# Fitting a nanobody to a Rhizobium TIGR02444 family protein

The nanobody covers a largely helical surface of a TIGR02444 family protein from Rhizobium, where aromatic and aliphatic side chains lie among charged ones.

Target sequence: MEKAPDALAEKTLASGNARSGQDSGAARRAAFCANVFDVIVRLYGEPGIASWCLEAQTRHAVDVPSLLFFALADSDGHGTDDGEMQRLLERAGEWRSHFVLPLRHLRLTLRQGRRNTAEIEFYEKIKAAELEAERLQVRRLADDFLPLEGPGGLAARYLETISMPEPEAAELVERLRDATKAVCHGFPIMRTEDLKTS

Starting nanobody, numbered sequentially rather than by an antibody scheme: QVQLVESGGGLVQAGGSLRLSCAASGSIYSVLLSGWYRQAPGKQRELVATIFYDGYTIYADSVKGRFTISRDNAKNTVYLQMNSLKPEDTAVYYCRHIYGFDDVGSEYWGQGTQVTVSS

Predicted structure:
Amino acid sequence: MEKAPDALAEKTLASGNARSGQDSGAARRAAFCANVFDVIVRLYGEPGIASWCLEAQTRHAVDVPSLLFFALADSDGHGTDDGEMQRLLERAGEWRSHFVLPLRHLRLTLRQGRRNTAEIEFYEKIKAAELEAERLQVRRLADDFLPLEGPGGLAARYLETISMPEPEAAELVERLRDATKAVCHGFPIMRTEDLKTS
Amino acid sequence: QVQLVESGGGLVQAGGSLRLSCAASGSIYSVLLSGWYRQAPGKQRELVATIFYDGYTIYADSVKGRFTISRDNAKNTVYLQMNSLKPEDTAVYYCRHIYGFDDVGSEYWGQGTQVTVSS
Repeated sequence: MEKAPDALAEKTLASGNARSGQDSGAARRAAFCANVFDVIVRLYGEPGIASWCLEAQTRHAVDVPSLLFFALADSDGHGTDDGEMQRLLERAGEWRSHFVLPLRHLRLTLRQGRRNTAEIEFYEKIKAAELEAERLQVRRLADDFLPLEGPGGLAARYLETISMPEPEAAELVERLRDATKAVCHGFPIMRTEDLKTS
Repeated sequence: QVQLVESGGGLVQAGGSLRLSCAASGSIYSVLLSGWYRQAPGKQRELVATIFYDGYTIYADSVKGRFTISRDNAKNTVYLQMNSLKPEDTAVYYCRHIYGFDDVGSEYWGQGTQVTVSS
């Protein structure tokens, strides 16, 4: 399948030219935070990416929404120091452990066995809540990820913090980098100049 | 546990239209993204259109402007409206649902529906 860059570019920036004559850093950050989860879902929908991420999650407990966020941040060429990276991971991990994982446990428990119509509906509500918790995890990451300065390689550094073997991590990072190229729009609001004006 | 059934395929003259349906056996409210794919004889399966949970859509260049993907959560169905059909659109069309980032077996495929476009 060939790329579909026009549609993604329109969605990522709220339609290619979100400004109506003037752009403020606060408005750009708000637009970025409102759209980043959609961009992450777009990346997840690229050929092969979901399978790679699920395998990594199964083998190494990878936090897929956070990994995808870092891969998108890498594609725009931004980085951060180790201190801020640690803070980002700690806050995302707290949210995930308090909301995402408990909801997932409930959903997986409900998936077992035969279920009547009412129990199937309940399963769907829990799954929807779990997905919303993941959306909020990403939005909180985006809110915290200001125009920081420092080394890049965020996806690789995250995978290192969970002790994924280097050859396996490098392959996953390369696949994510290739997939972000198919997504024609990065994080323009993450450019230091634009964010500092707010 | 979720089953997807495609329908709406058939034989149509070039320039004609068809509407494909992908009915799910359960709710599609929590579907993260759905796609239509197609596979012509002797070719690899290719993505045709994707619709995301928030309604955002993408299309292969070869079908952009002619095909429209949509979803109806009340009917648990995803549609592909195909207009201005060309002989090169001839293929078996498959639908796919992905339900989340983390659910083993969260990806489901239908069994396919044949679309044949005669010149």

All structures and binding effects here come from computer prediction, not from experiments. Each round edits the incumbent, the best design so far. Target residues are marked as such; all others are the nanobody's.

## Round 1

What does Tyr53Ile + Ser106Tyr do to the starting design?

Predicted affinity increases, and this becomes the incumbent. In CDR2, position 53 gives up packing on target Phe37 and Val41 and hydrogen bonds to target Asp38 and Arg135, while Asp54 settles against target Asp38. In CDR3, Tyr106 reaches target Leu54, where serine had no lasting partner. Either edit could be responsible.

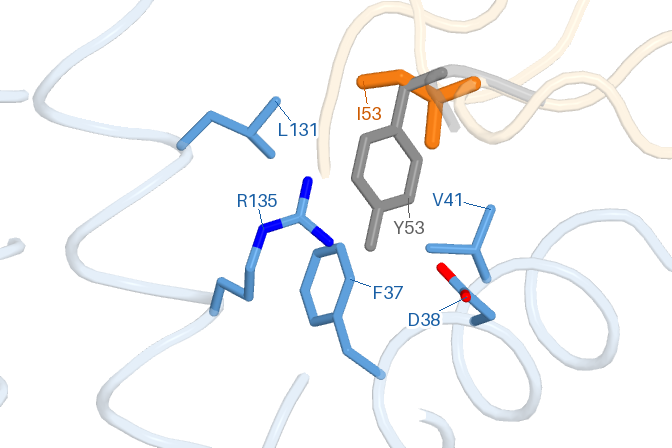
Tyr53Ile (old side chain gray, new orange) with target Phe37, Asp38, Val41 and Arg135 (blue). Only one of the repeated predictions is pictured each time, with dashes for its possible hydrogen bonds; the text follows the consensus of the predictions, so the two can differ.

## Round 2

How does Phe101Asp + Tyr106Leu fare in CDR3?

It badly underperforms in silico. Phe101 nestles among target Phe37, Ile40, Tyr44, Val64, Pro65, Leu68 and Glu134, a mostly nonpolar pocket that probably suits a carboxylate poorly. The nanobody docks differently, with Asp101 salt-bridging target Arg111 and Leu106 leaving target Leu54 for that same arginine.

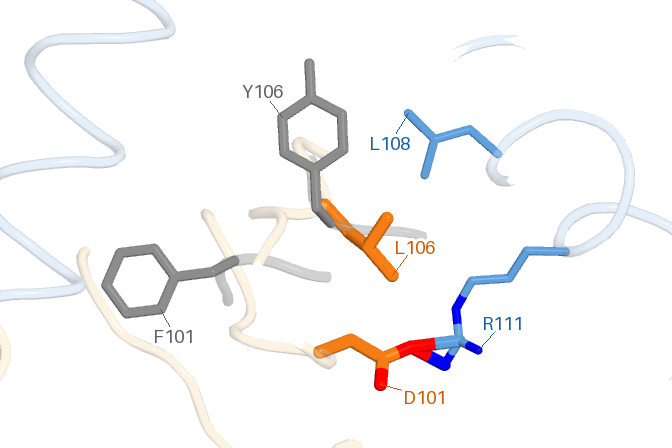
Phe101Asp + Tyr106Leu with target Leu108 and Arg111, the old binder overlaid on the new pose.

## Round 3

What follows from Val104Asp in CDR3?

Predicted affinity decreases. Like valine, aspartate touches target Leu108, and it adds a salt bridge to target Arg111. That bridge may not repay the cost of stripping water from a charge beside leucine.

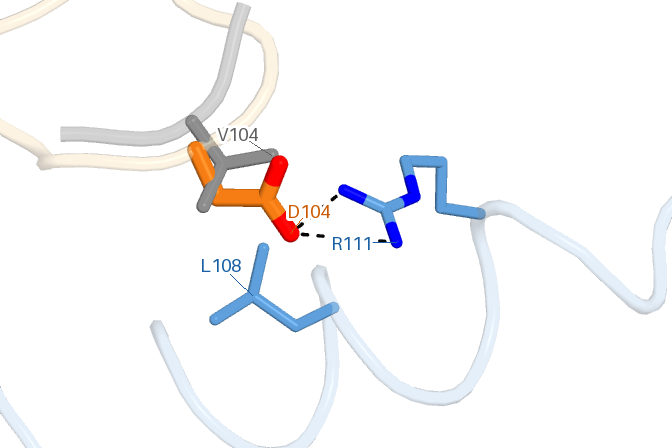
Val104Asp with target Leu108 and Arg111.

## Round 4

How does Ser27Met + Phe101Leu compare with the incumbent?

Predicted affinity decreases sharply. Position 27 in CDR1 only grazes target Glu124 either way. Within the pocket, Leu101 retains just target Phe37 and Tyr44, suggesting it is too small. The pose shifts, and Asp102 loses its salt bridge to target Arg107.

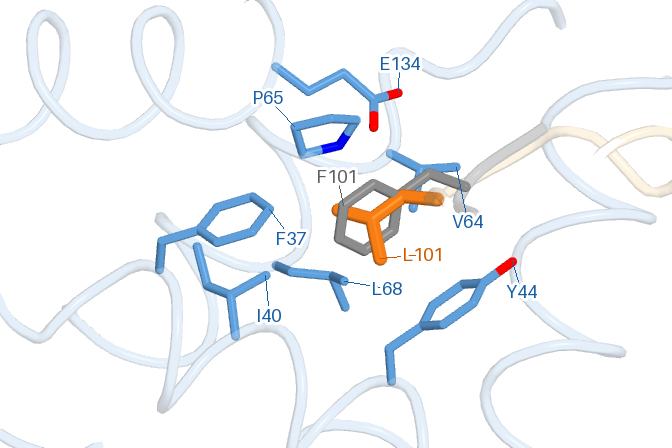
Phe101Leu with target Phe37, Ile40, Tyr44, Val64, Pro65 and Leu68.

## Round 5

What happens with Tyr99Glu in CDR3?

Predicted affinity holds about level, so the incumbent stays. Tyrosine skims target Lys127, whereas glutamate forms a salt bridge with it but also approaches target Glu124. Attraction and repulsion may cancel.

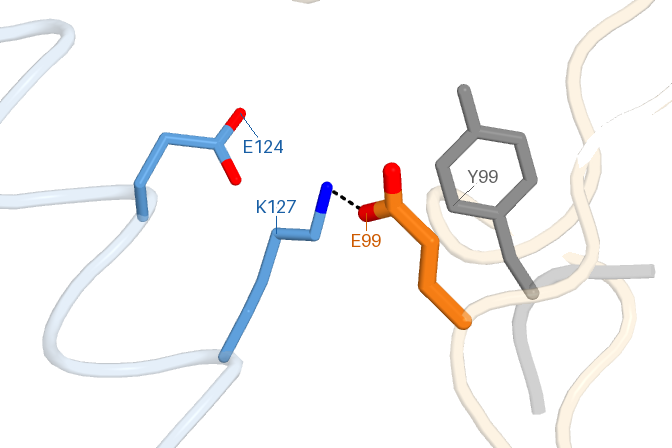
Tyr99Glu with target Glu124 and Lys127.

## Round 6

What is the effect of Ser27Thr + Asp103Thr?

The pair roughly ties in silico and is not kept. Thr27, like serine, hardly meets target Glu124. In CDR3, Thr103 rests against target Leu54, which aspartate only brushed, without evident benefit.

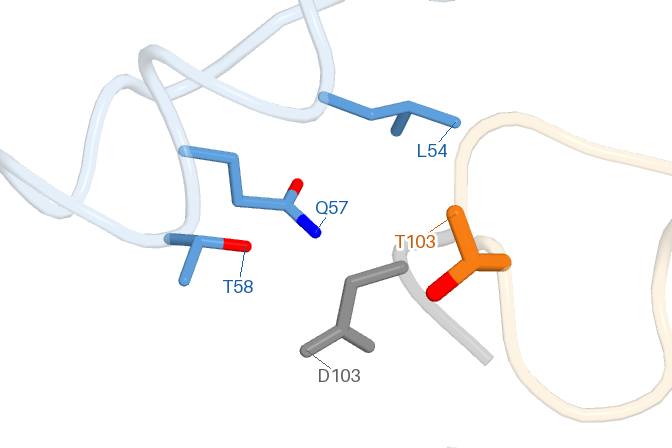
Asp103Thr with target Leu54, Gln57 and Thr58.

## Round 7

How does Phe101Met perform?

It underperforms the incumbent in silico. Methionine contacts target Phe37, Ile40, Val41 and Tyr44 but misses target Val64, Pro65, Leu68 and Glu134. Nearby, Asp102 trades target Arg107 for target Arg96, and Val104 leaves target Leu108. A flexible chain apparently cannot brace the loop as the ring does.

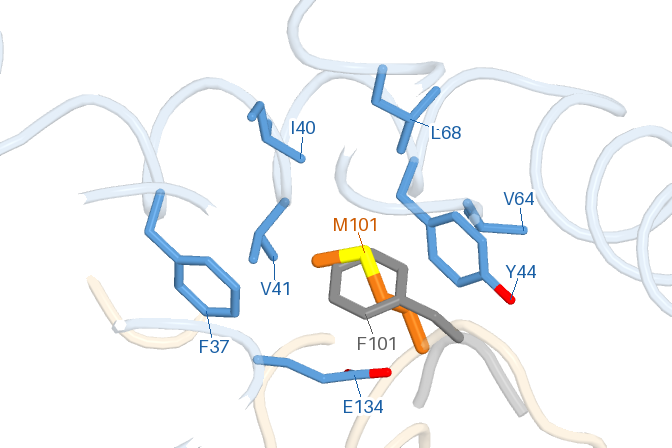
Phe101Met with target Phe37, Ile40, Val41, Tyr44, Val64 and Leu68.

## Round 8

What comes of Asp54Leu + Val104Ile?

Predicted affinity decreases steeply. Leu54 in CDR2 removes a like-charge pairing with target Asp38 but sacrifices the salt bridge to target Arg42. Position 104 moves from target Leu108 to target Arg111. As the pose shifts, Phe101 loses target Ile40 and Leu68. Neither edit can be blamed alone.

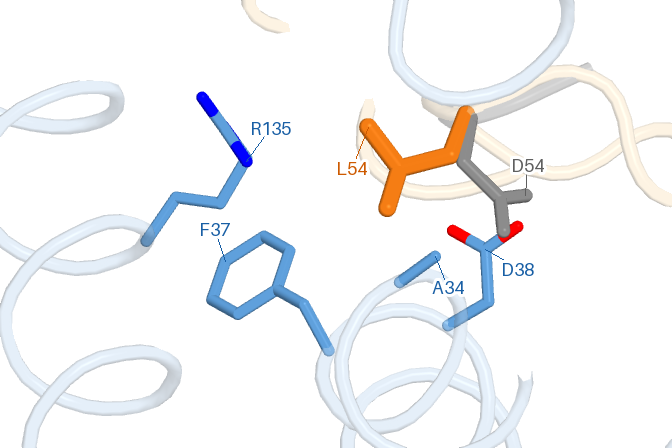
Asp54Leu with target Phe37, Asp38 and Arg135, the old binder overlaid on the new pose.

## Round 9

Where does Phe101Met + Tyr106Ile land?

In silico, it underperforms by a wide margin. Methionine again covers only part of the pocket, and Ile106 finds nothing to replace tyrosine's contact with target Leu54. The nanobody shifts, parting Asp102 from target Arg104 and Arg107. The drop exceeds that of Phe101Met alone, suggesting Tyr106 contributes.

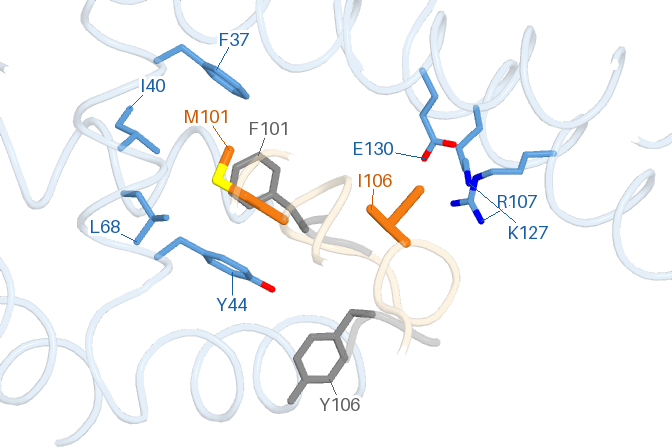
Phe101Met + Tyr106Ile with target Phe37, Ile40, Tyr44, Arg107 and Glu130.

## Round 10

What does Leu33Phe + Asp103Ala change?

It outperforms the incumbent in silico and replaces it. In CDR1, Phe33 lies against target Tyr44 and Gly45, where leucine scarcely reached the surface. Ala103, like aspartate, makes only glancing contact, while Tyr106 gains a hydrogen bond to target Arg107. The larger ring, the removed charge or both may help.

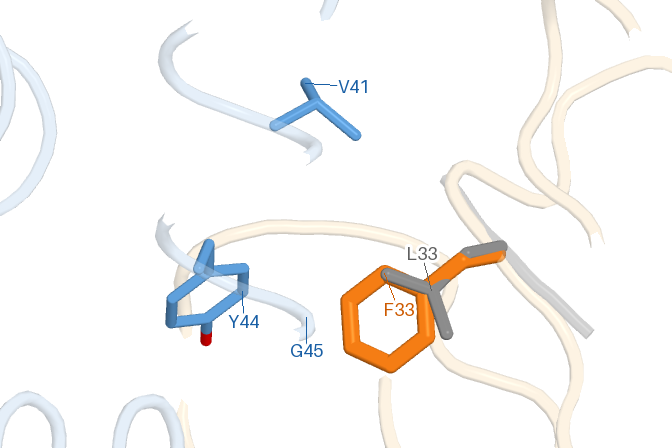
Leu33Phe with target Val41, Tyr44 and Gly45.

## Round 11

How does the design respond to Tyr56Ser + Tyr106Glu?

Its predicted affinity decreases. In CDR2, Ser56 swaps packing on target Arg42 for a hydrogen bond. Tyr106 had packed against and hydrogen-bonded to target Arg107 and Glu130; glutamate engages only the arginine, with a salt bridge. A neutral ring may suit this mixed-charge spot better.

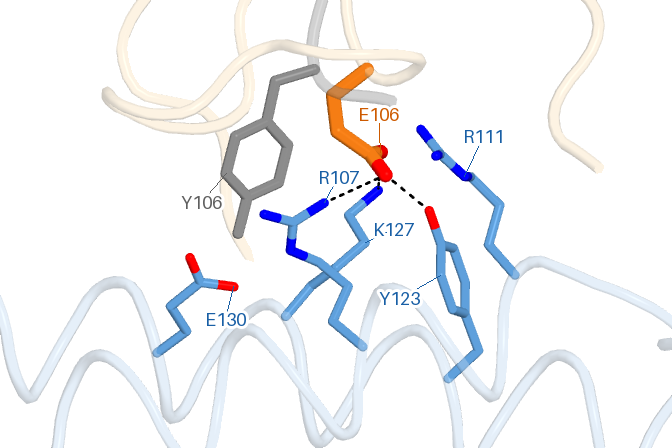
Tyr106Glu with target Arg107, Arg111 and Glu130.

## Round 12

What about Tyr56Leu + Ile58Thr in CDR2?

Predicted affinity is essentially unchanged, and the incumbent remains. Leucine takes over tyrosine's packing against target Arg42, and Thr58 loses only a faint touch on target Glu46.

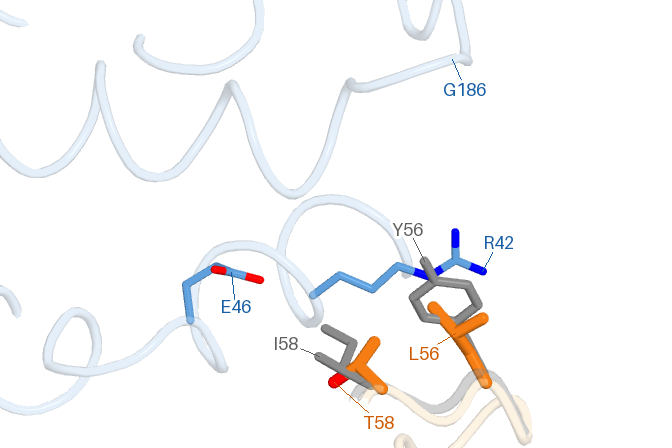
Tyr56Leu + Ile58Thr with target Arg42 and Glu46.

## Round 13

What does Tyr106Glu do by itself?

Alone, it also underperforms in silico, despite salt bridges to target Arg107 and Arg111. Tyrosine's contacts with target Glu130 vanish, as do backbone hydrogen bonds from Gly100, Phe101 and Val104 to target Tyr44, Arg104 and Arg107, respectively. Tyrosine plausibly helps seat the whole loop.

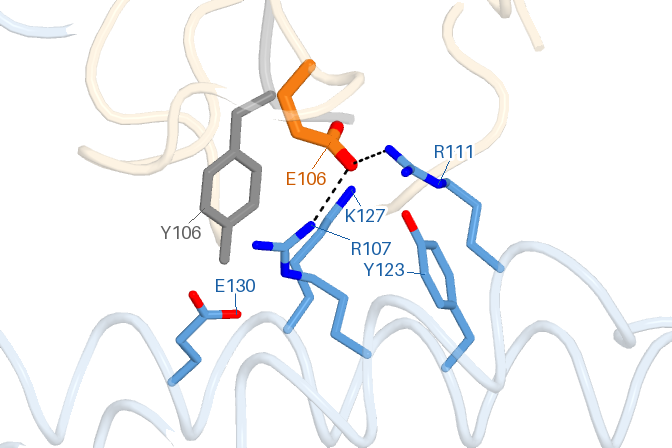
Tyr106Glu with target Arg107, Arg111, Tyr123, Lys127 and Glu130.

## Round 14

How does Gly105Glu fare in CDR3?

Predicted affinity increases, and the edit is carried forward. Glycine made only fleeting contact here; glutamate salt-bridges target Arg107 and Arg111 and hydrogen-bonds to target Tyr123. Unlike the acids at 104 and 106, it reaches this basic patch without replacing a packing side chain, which may explain the difference.

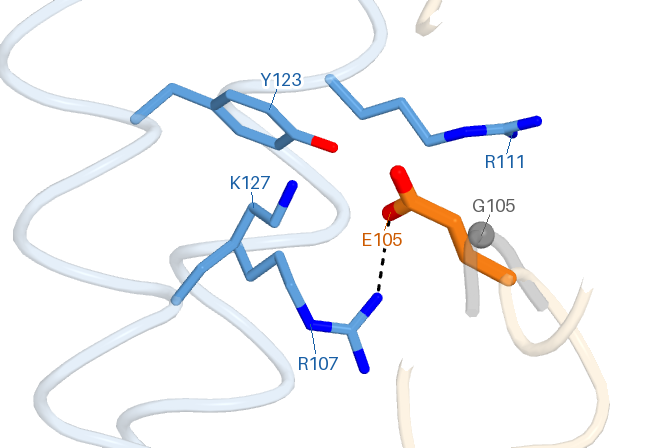
Gly105Glu with target Arg107, Arg111 and Tyr123.

## Round 15

What results from Tyr56Ser + Tyr99Ile?

The variant about matches the incumbent in silico and is set aside. Ile99 preserves packing on target Lys127, while Ser56 gives up packing on target Lys3, Asp6 and Arg42. Glu105 also loses its bridge to target Arg107. New contacts, including Tyr29 with target Glu121, may compensate.

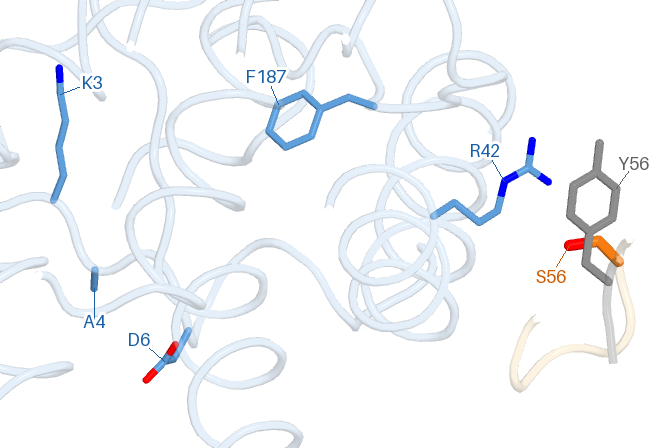
Tyr56Ser with target Lys3, Asp6 and Arg42.

## Round 16

What does Ser27Tyr do in CDR1?

Predicted affinity barely moves, so serine stays. Tyr27 loses the packing and backbone hydrogen bond with target Glu124, but Tyr29 settles onto target Glu124 and Lys125, perhaps an even exchange.

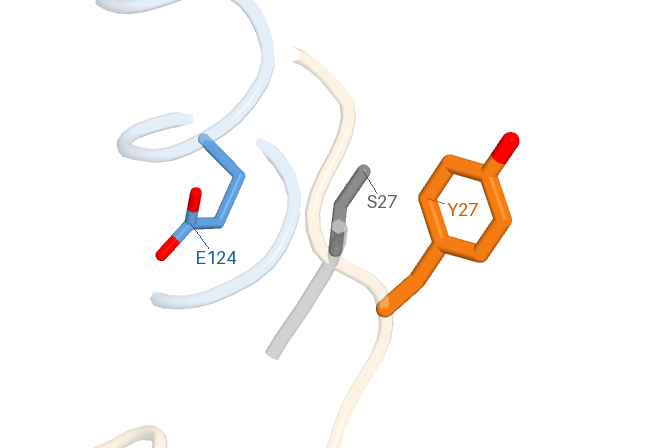
Ser27Tyr with target Glu124.

## What this target wants

The best design comes from round 14 and carries Leu33Phe + Tyr53Ile + Asp103Ala + Gly105Glu + Ser106Tyr. It far outperforms the start in silico, and its interface is predicted with confidence.

Final sequence: QVQLVESGGGLVQAGGSLRLSCAASGSIYSVLFSGWYRQAPGKQRELVATIFIDGYTIYADSVKGRFTISRDNAKNTVYLQMNSLKPEDTAVYYCRHIYGFDAVEYEYWGQGTQVTVSS

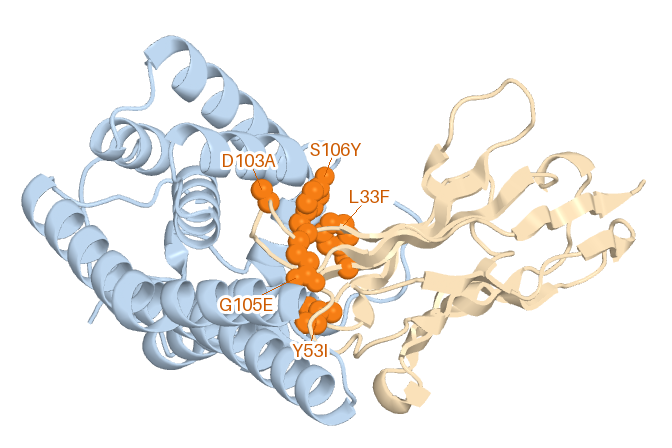
The final complex, with the target pale blue, the nanobody pale orange and side chains that differ from the start as orange spheres.

Above all, the predictions favor phenylalanine at 101, in the pocket lined by target Phe37, Tyr44, Val64, Pro65 and Leu68. Every design with aspartate, leucine or methionine there underperforms. They also favor nonpolar Val104 against target Leu108, and tyrosine at 106, which rests on target Leu54 in the final model. Phe33, against target Tyr44 and Gly45, looks useful, although it was never tested alone, nor were Ile53 and Ala103.

Acidic side chains are favored in particular places. Glu105 meets target Arg107 and Arg111, while the retained Asp102 pairs with target Arg104 and Arg107, and Asp54 with target Arg42. Positions 27, 56, 58 and 99 appear more tolerant.

The predictions argue against removing the ring at 101 or putting acids at 104 or 106, where new salt bridges do not make up for the side chains they replace.